Student: What are the two sequences?

The target, a LysR family transcriptional regulator from Gammaproteobacteria: MDIHTLSVFIEVARSGSFSRAAENLYLTQPAVSKRIAALESELSAPLFNRIGRNISLTEAGEILLPKALQMIADADEMQRAVTVSQTISAASC

The starting nanobody: QVQLVESGGGSVQAGGSLRLSCAASGVEGQRPGDGWFRQAPGKQREFVAAILTETGNTYYADSVKGRFTITRDNAKNTMYLQMDSLKPEDTAVYYCNAGPLMTPSLSELYWGQGTQVTVSS

Folding the sequences together gives this model.
Amino acid sequence: MDIHTLSVFIEVARSGSFSRAAENLYLTQPAVSKRIAALESELSAPLFNRIGRNISLTEAGEILLPKALQMIADADEMQRAVTVSQTISAASC
Amino acid sequence: QVQLVESGGGSVQAGGSLRLSCAASGVEGQRPGDGWFRQAPGKQREFVAAILTETGNTYYADSVKGRFTITRDNAKNTMYLQMDSLKPEDTAVYYCNAGPLMTPSLSELYWGQGTQVTVSS
């Protein structure tokens, strides 16, 4: 389970469509589907109900979503903290 | 490039209410913000609420569940956070974000400038 895979999960949940998530992420739909299947396998639980063209979160998916959003935010903050530190150091020099 | 602008912050007494807005500046093809985070001084940025565009389902941090309501007006490309029963611990800078636009490059969140919410007892 990695940050990129969680970002794919979030985008599928947000858009309600594997195809639309793939478009928004500049990936192919098979690539998105494979990443989600791998995540579901790792967690030993389905994350989406597939009803027609639209999808919805399972109970496991609903538990994961807020946690995934927090993890993505933490990863972004870590990058910003490193970038700000480098900028501040350069300006001091 | 997406820019998000938060507004509606301010000072209120405990038990009061505020409504935050997040407007996406941008092209019609850009998605609006889909979540709110907050950051109090000296703390990490904390997830507050999310709304899923296609389903309309909402998700909340345990600390705000039952008090905050996230909504979206797609016609105005604007997301809202209704904050009721505010407590002093809700004092923070509130940020909206667009979900990550993941590509072969690194994951990237789009954040607004933030709007200050201060809740006094």
């Amino acid at each position: 389970m990695d940050i990129h895979t969680l970002s794919v999960f979030i985008e599928v949940a947000r858009s309600g469509s594997f195809s639309r998530a793939a478009e928004n992420l500049y990936l192919t739909q098979p690539a998105v589907s494979k990443r989600i299947a791998a995540l579901e396998s790792e967690l030993s639980a389905p994350l989406f109900n597939r009803i027609g063209r639209n999808i919805s979160l399972t109970e496991a998916g609903e538990i994961l979503l807020p946690k995934a959003l927090q993890m993505i935010a933490d990863a972004d903050e870590m990058q910003r903290a490193v970038t700000v530190s480098q900028t501040i150091s350069a300006a001091s020099c | 490039q997406v820019q998000l602008v938060e507004s509606g912050g301010g000072s209120v007494q405990a038990g009061g209410s505020l409504r935050l807005s997040c407007a996406a500046s941008g092209v019609e093809g850009q998605r609006p913000g889909d979540g709110w985070f907050r950051q109090a001084p000296g703390k990490q940025r904390e997830f507050v609420a999310a709304i899923l565009t296609e389903t309309g389902n909402t998700y909340y941090a345990d600390s705000v569940k039952g008090r905050f309501t996230i909504t979206r007006d797609n016609a105005k490309n604007t997301m809202y956070l209704q904050m009721d029963s505010l407590k002093p611990e809700d004092t923070a800078v509130y940020y909206c974000n667009a979900g990550p636009l993941m590509t072969p490059s690194l994951s990237e969140l789009y954040w607004g400038q933030g709007t200050q919410v201060t809740v006094s007892s």

And where do they meet?

Tutor: On a mostly helical face of the target, where the hydrophobic I10, A13, L65, L69 and I72 lie among the charged E11, R14, R20, D76 and R80. The nanobody brings all three CDR loops and the framework residues F37, R45, F47 and W111. Numbering is sequential along each chain, not an antibody scheme. Every structure and binding effect here is computed, not measured.

Student: The first candidate mutates the nanobody's CDR3: P100→F/L101→T/L109→V. How does it fare?

Tutor: It is predicted to impair binding. F100 trades the proline's contact with target I10 for L69 and I72, and T101 gains a hydrogen bond to target E11. But the shorter V109 gives up leucine's packing on target I72 and D76, and CDR1 stops packing on target R14. Those losses may outweigh the gains. The start remains the baseline, the design to beat.

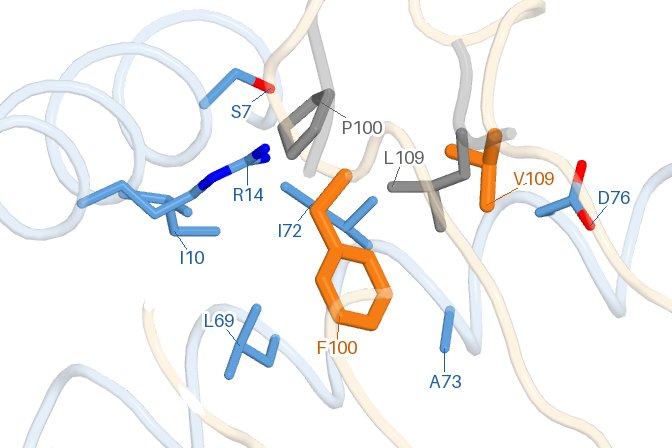
P100→F and L109→V near target I10, L69, I72 and D76, with old side chains gray, new ones orange and target residues blue. Dashes in these pictures mark polar contacts in a single prediction; the text goes by what most predictions agree on, which may be fewer bonds.

Student: What about L52→F/L101→R?

Tutor: This pair is predicted to be helpful and becomes the baseline. In CDR2, F52 meets the same target residues as leucine: A13, R14 and L65. R101 holds no lasting contact, and a few contacts elsewhere disappear, so the contacts alone don't explain the gain. Possibly the broad ring better covers that patch, including the aliphatic stem of R14.

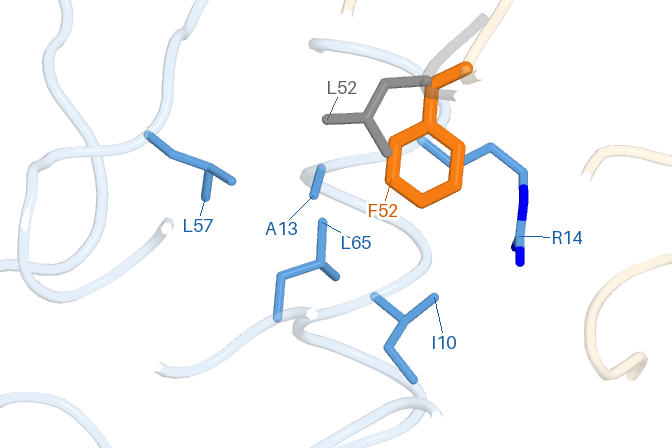
L52→F beside target A13, R14 and L65.

Student: And F52→H/M102→H?

Tutor: That is expected to hurt badly, and no reliable pose emerges. In the baseline, F52 covers its largely nonpolar patch while M102 in CDR3 rests against target H4 and L25. More polar histidines may suit these places poorly, though either could be responsible.

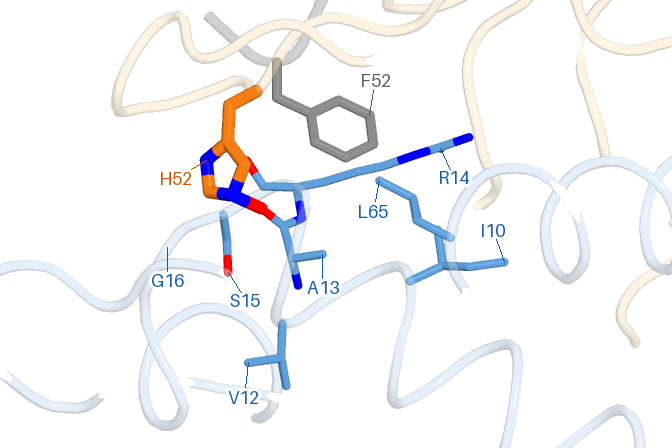
F52→H with target A13, R14 and L65.

Student: How does F52→L/T103→Y do?

Tutor: It is predicted to be harmful. L52 still reaches target A13, R14 and L65, and Y103, like the threonine, stays off the target. The binder's E54 regains a backbone hydrogen bond to target R14, but its M102 loses target H4 and L25. This fits a preference for phenylalanine at 52 without isolating it.

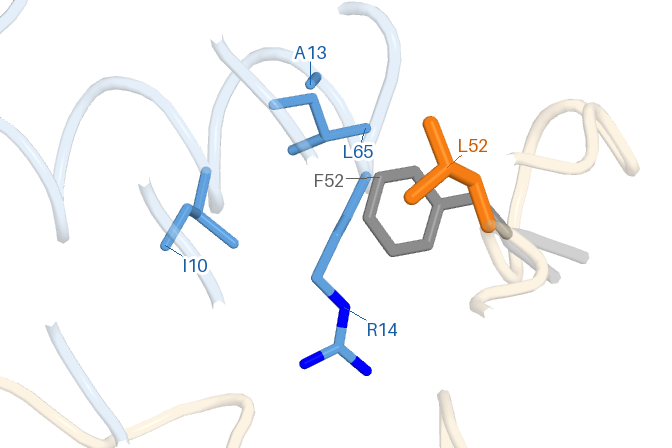
F52→L against target A13, R14 and L65.

Student: What happens with R31→E/F52→S?

Tutor: Binding is predicted to suffer greatly, with no trustworthy placement of the nanobody. R31 in CDR1 forms a salt bridge with target E11 and lies against target R14. Glutamate might attract R14 but repel E11, while little serine probably leaves the patch under F52 uncovered.

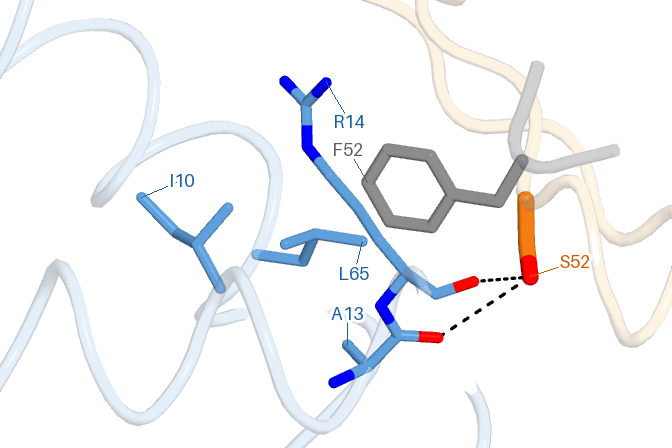
R31→E's companion mutation F52→S near target A13, R14 and L65.

Student: And F52→E/T103→V/S107→T?

Tutor: These are predicted to impair binding severely, and the pose is too uncertain to read. In the baseline, T103 has no stable contact and S107 only grazes target D76 and Q79, so suspicion falls on position 52. Even near target R14, a carboxylate seems a poor cover for A13 and L65.

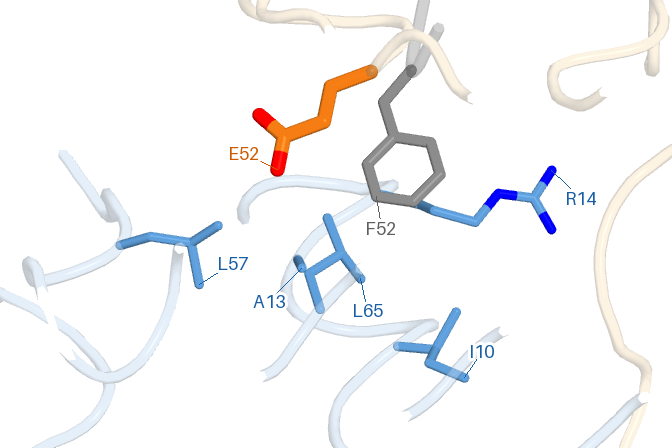
F52→E with target A13, R14 and L65.

Student: What does P100→S/L109→Y do?

Tutor: It is predicted to be harmless but no real improvement, so the baseline stays. Serine loses the proline's contact with target I72. Tyrosine preserves what leucine does, packing on target I72 and D76 with a backbone hydrogen bond to R80. Both changes may be neutral, or they may cancel.

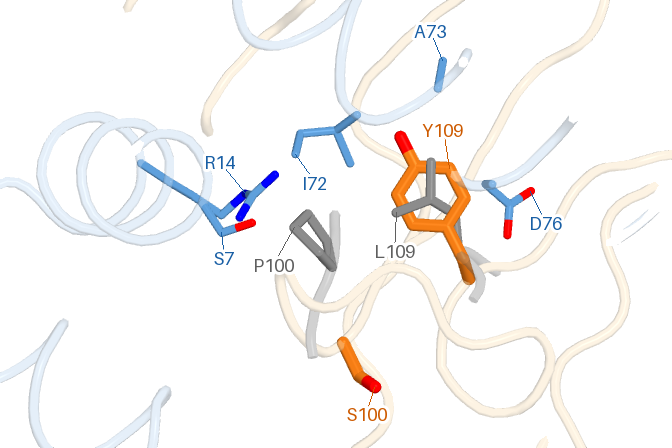
L109→Y and P100→S near target I72, A73 and D76.

Student: How about T55→Y/S105→Q/L109→H?

Tutor: The combination is expected to hurt. Y55 in CDR2 turns a glancing contact into packing on target G16 and N54, while Q105 loses serine's faint touch on target Q79. H109 hydrogen-bonds to target D76 but leaves I72, and the binder's F37 comes off target L69. The new polar contact may not repay the lost hydrophobic ones.

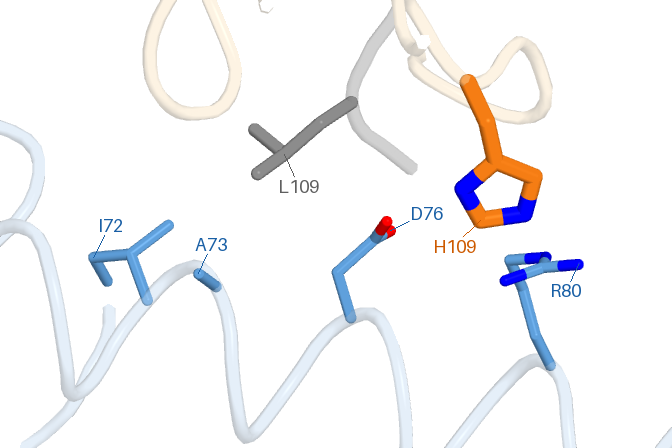
L109→H among target I72, A73, D76 and R80.

Student: What is the outcome for F52→W/E54→D/L109→Y?

Tutor: They are predicted to be very harmful, even though tryptophan extends its contacts to target I10 and L69. D54, a carbon shorter than glutamate, keeps target S15 but loses the salt bridge to R20, and Y109 lacks the backbone hydrogen bond to target R80. The missing bridge is a plausible cause, as is an oversized ring at 52.

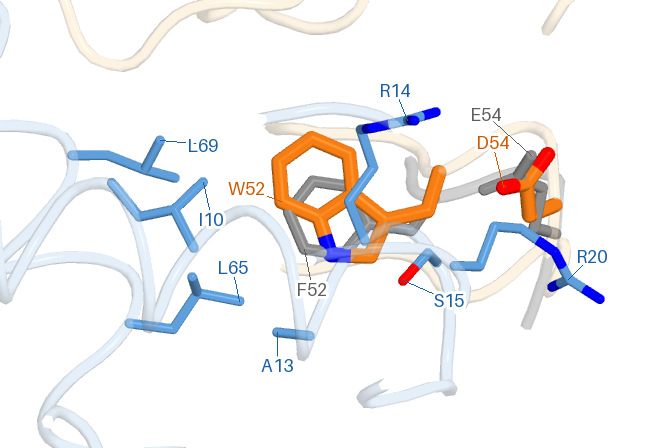
F52→W and E54→D with target I10, A13, R14, R20, L65 and L69.

Student: And D34→G/L106→Y/S107→A?

Tutor: This candidate is predicted to impair binding. Glycine removes the salt bridge from D34 in CDR1 to target R14. There seems little in return: Y106 merely brushes target H4, which the binder's M102 now leaves, and A107 only skims target S7 and I72.

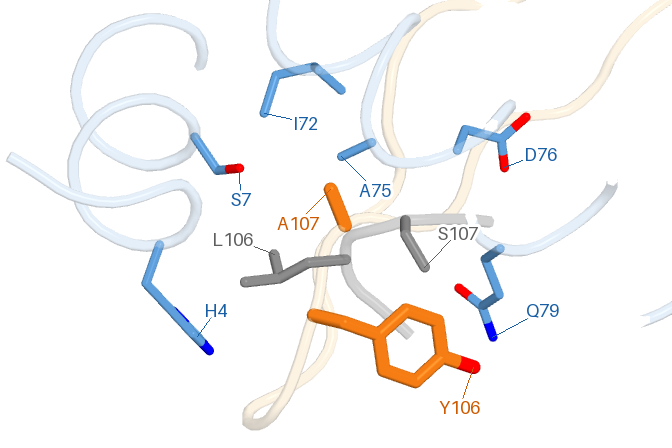
L106→Y and S107→A near target H4, S7, I72 and D76.

Student: What about D34→Y/F52→M?

Tutor: They are expected to hurt. Methionine keeps target A13, R14 and L65, though with a flexible chain instead of a flat ring. Y34 finds no partner, so the bridge to target R14 goes, as does the one from the binder's R31 to target E11. Lost charge pairing or a looser fit could each explain it.

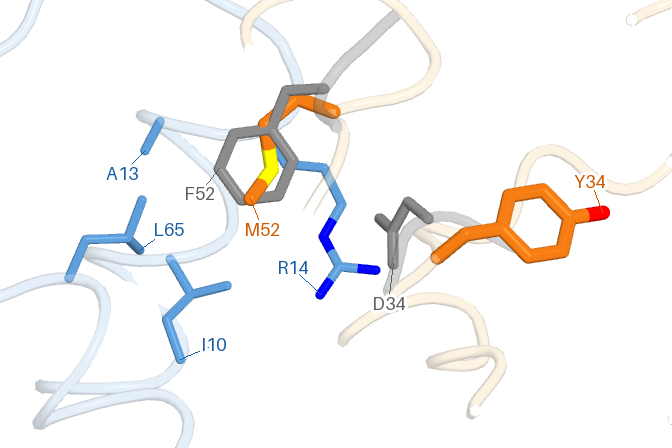
F52→M and D34→Y with target A13, R14 and L65.

Student: How does S105→A/L106→I compare?

Tutor: It is predicted to be harmless, leaving binding about level, and is not kept. Serine only grazes target Q79, and neither new side chain engages the target. The binder's M102 again loses target H4, which suggests that contact matters little.

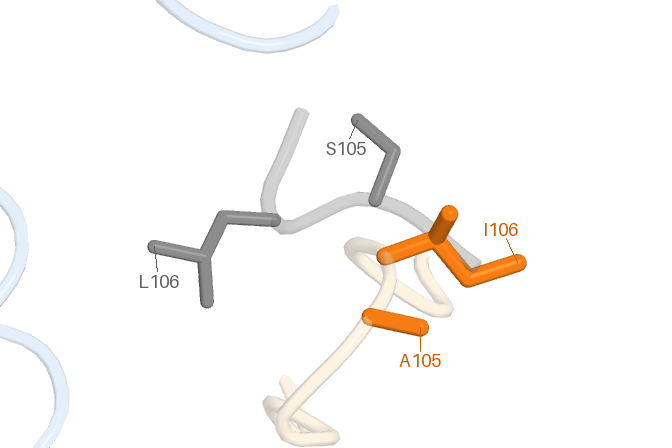
L106→I and S105→A, with the old binder laid onto the new pose and no target residue close enough to draw.

Student: And F52→N/E54→A/L109→I?

Tutor: A large loss of binding is predicted, without a dependable pose. Asparagine puts a polar amide where F52 covers target A13 and L65, alanine cannot bridge to target R20, and isoleucine reshapes the side chain lying on target I72 and D76. The blame can't be divided.

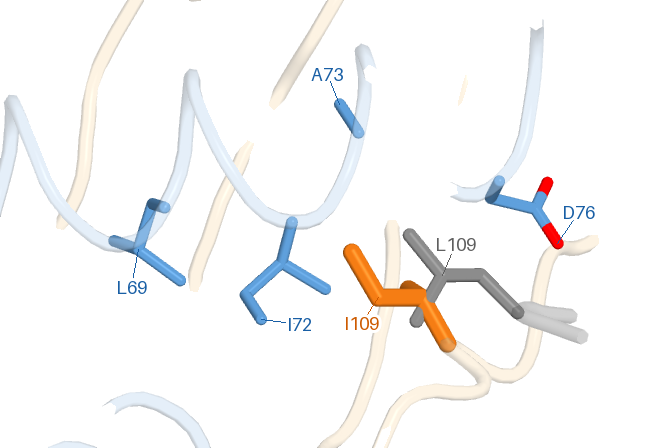
L109→I with target L69, I72, A73 and D76.

Student: What comes of P32→L/P104→G/S107→L?

Tutor: The set is predicted to improve binding, and all three enter the baseline. Where serine just skims target D76 and Q79, L107 packs on target I3 and I72, a natural match for leucine. The binder's G99 also gains a backbone hydrogen bond to target R14. Positions 32 and 104 have no persistent contact before or after, but removing their prolines may let the loops settle differently.

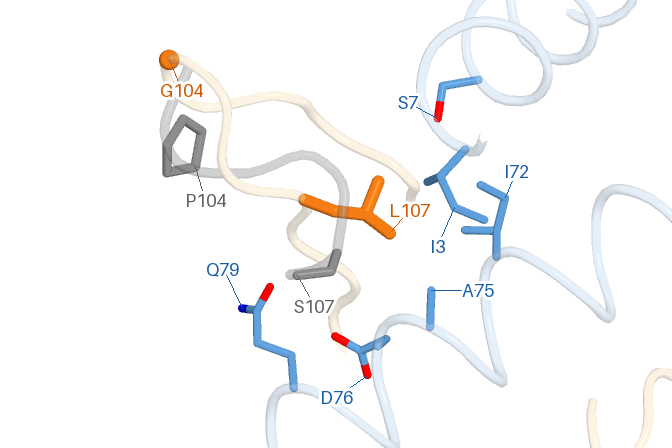
S107→L and P104→G near target I3, I72, D76 and Q79.

Student: And P100→L/L109→F?

Tutor: That pair is predicted to be harmful. L100 loses the proline's contact with target I72. F109 packs on target I72 and A73 but gives up D76 and the backbone hydrogen bond to R80. The bond from the binder's G99 to target R14 also disappears, so CDR3 may have shifted.

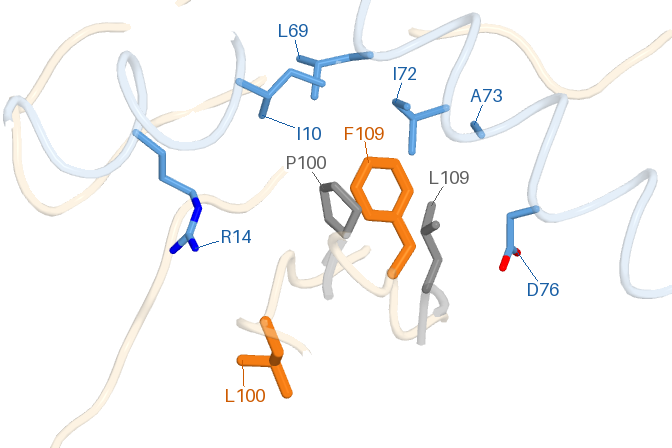
L109→F and P100→L near target R14, I72, A73 and D76.

Student: What about E108→R/L109→Y?

Tutor: They are expected to help, and this becomes the baseline. Y109 keeps leucine's contacts with target I72, D76 and R80, adds packing on A73, and hydrogen-bonds to the backbone of target L69, presumably through its hydroxyl. R108 lightly touches target D76 and Q79, replacing a glutamate that makes no firm contact and might be repelled by D76. Earlier candidates with Y109 bring no predicted gain, so its surroundings or R108 may matter.

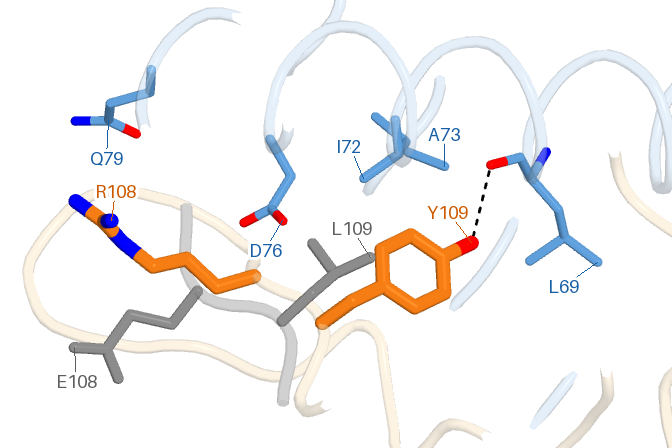
L109→Y and E108→R beside target L69, I72, A73, D76 and Q79.

Student: And E54→D/P100→S/S105→I?

Tutor: This is predicted to impair binding greatly, so the baseline stands. D54 again misses target R20, and S100 loses target I10 and I72. I105 picks up target H4, but the binder's L107 and Y109 lose target S7 and D76 respectively. Since P100→S appears earlier in a neutral candidate, the lost salt bridge is the leading suspect.

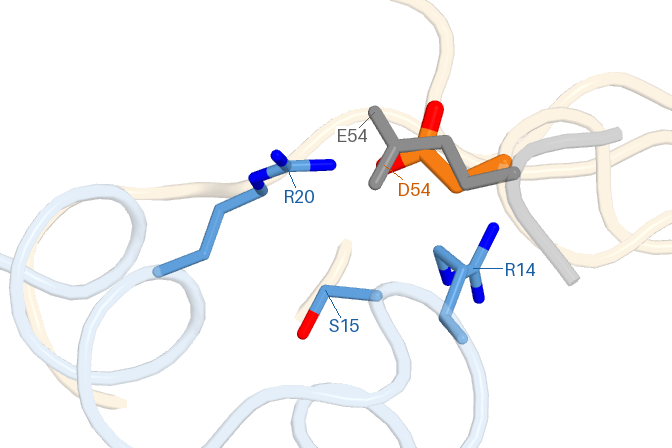
E54→D with target R14, S15 and R20.

Student: Which design is best overall?

Tutor: The one carrying P32→L/L52→F/L101→R/P104→G/S107→L/E108→R/L109→Y. It is predicted to bind far better than the start, with moderate confidence in the modelled interface.

Its sequence: QVQLVESGGGSVQAGGSLRLSCAASGVEGQRLGDGWFRQAPGKQREFVAAIFTETGNTYYADSVKGRFTITRDNAKNTMYLQMDSLKPEDTAVYYCNAGPRMTGSLLRYYWGQGTQVTVSS

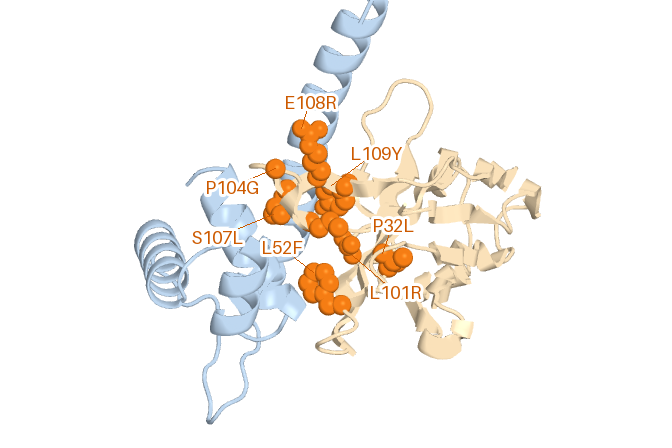
The whole final complex, with the target pale blue, the binder pale orange and side chains that differ from the start as orange spheres.

Student: So what does this target want from a binder?

Tutor: The predictions favor hydrophobic cover for its helices, edged with well-placed polar contacts, though no mutation is tested alone. In CDR2, they favor phenylalanine at 52 over target A13, R14 and L65, and glutamate at 54, long enough to reach target R20. In CDR3, they favor P100, L107 and Y109 gathered around target I72, with the tyrosine also bonding to the backbone of L69. The binder's F37, F47, Y59 and W111, never varied, supply further aromatic packing.

They disfavor small, polar or charged residues at 52, and candidates with leucine, methionine or tryptophan there also fall behind. Avoid shortening E54, and be wary of replacing D34 or losing target I72 from position 109. Extra contacts alone do not assure better predicted binding.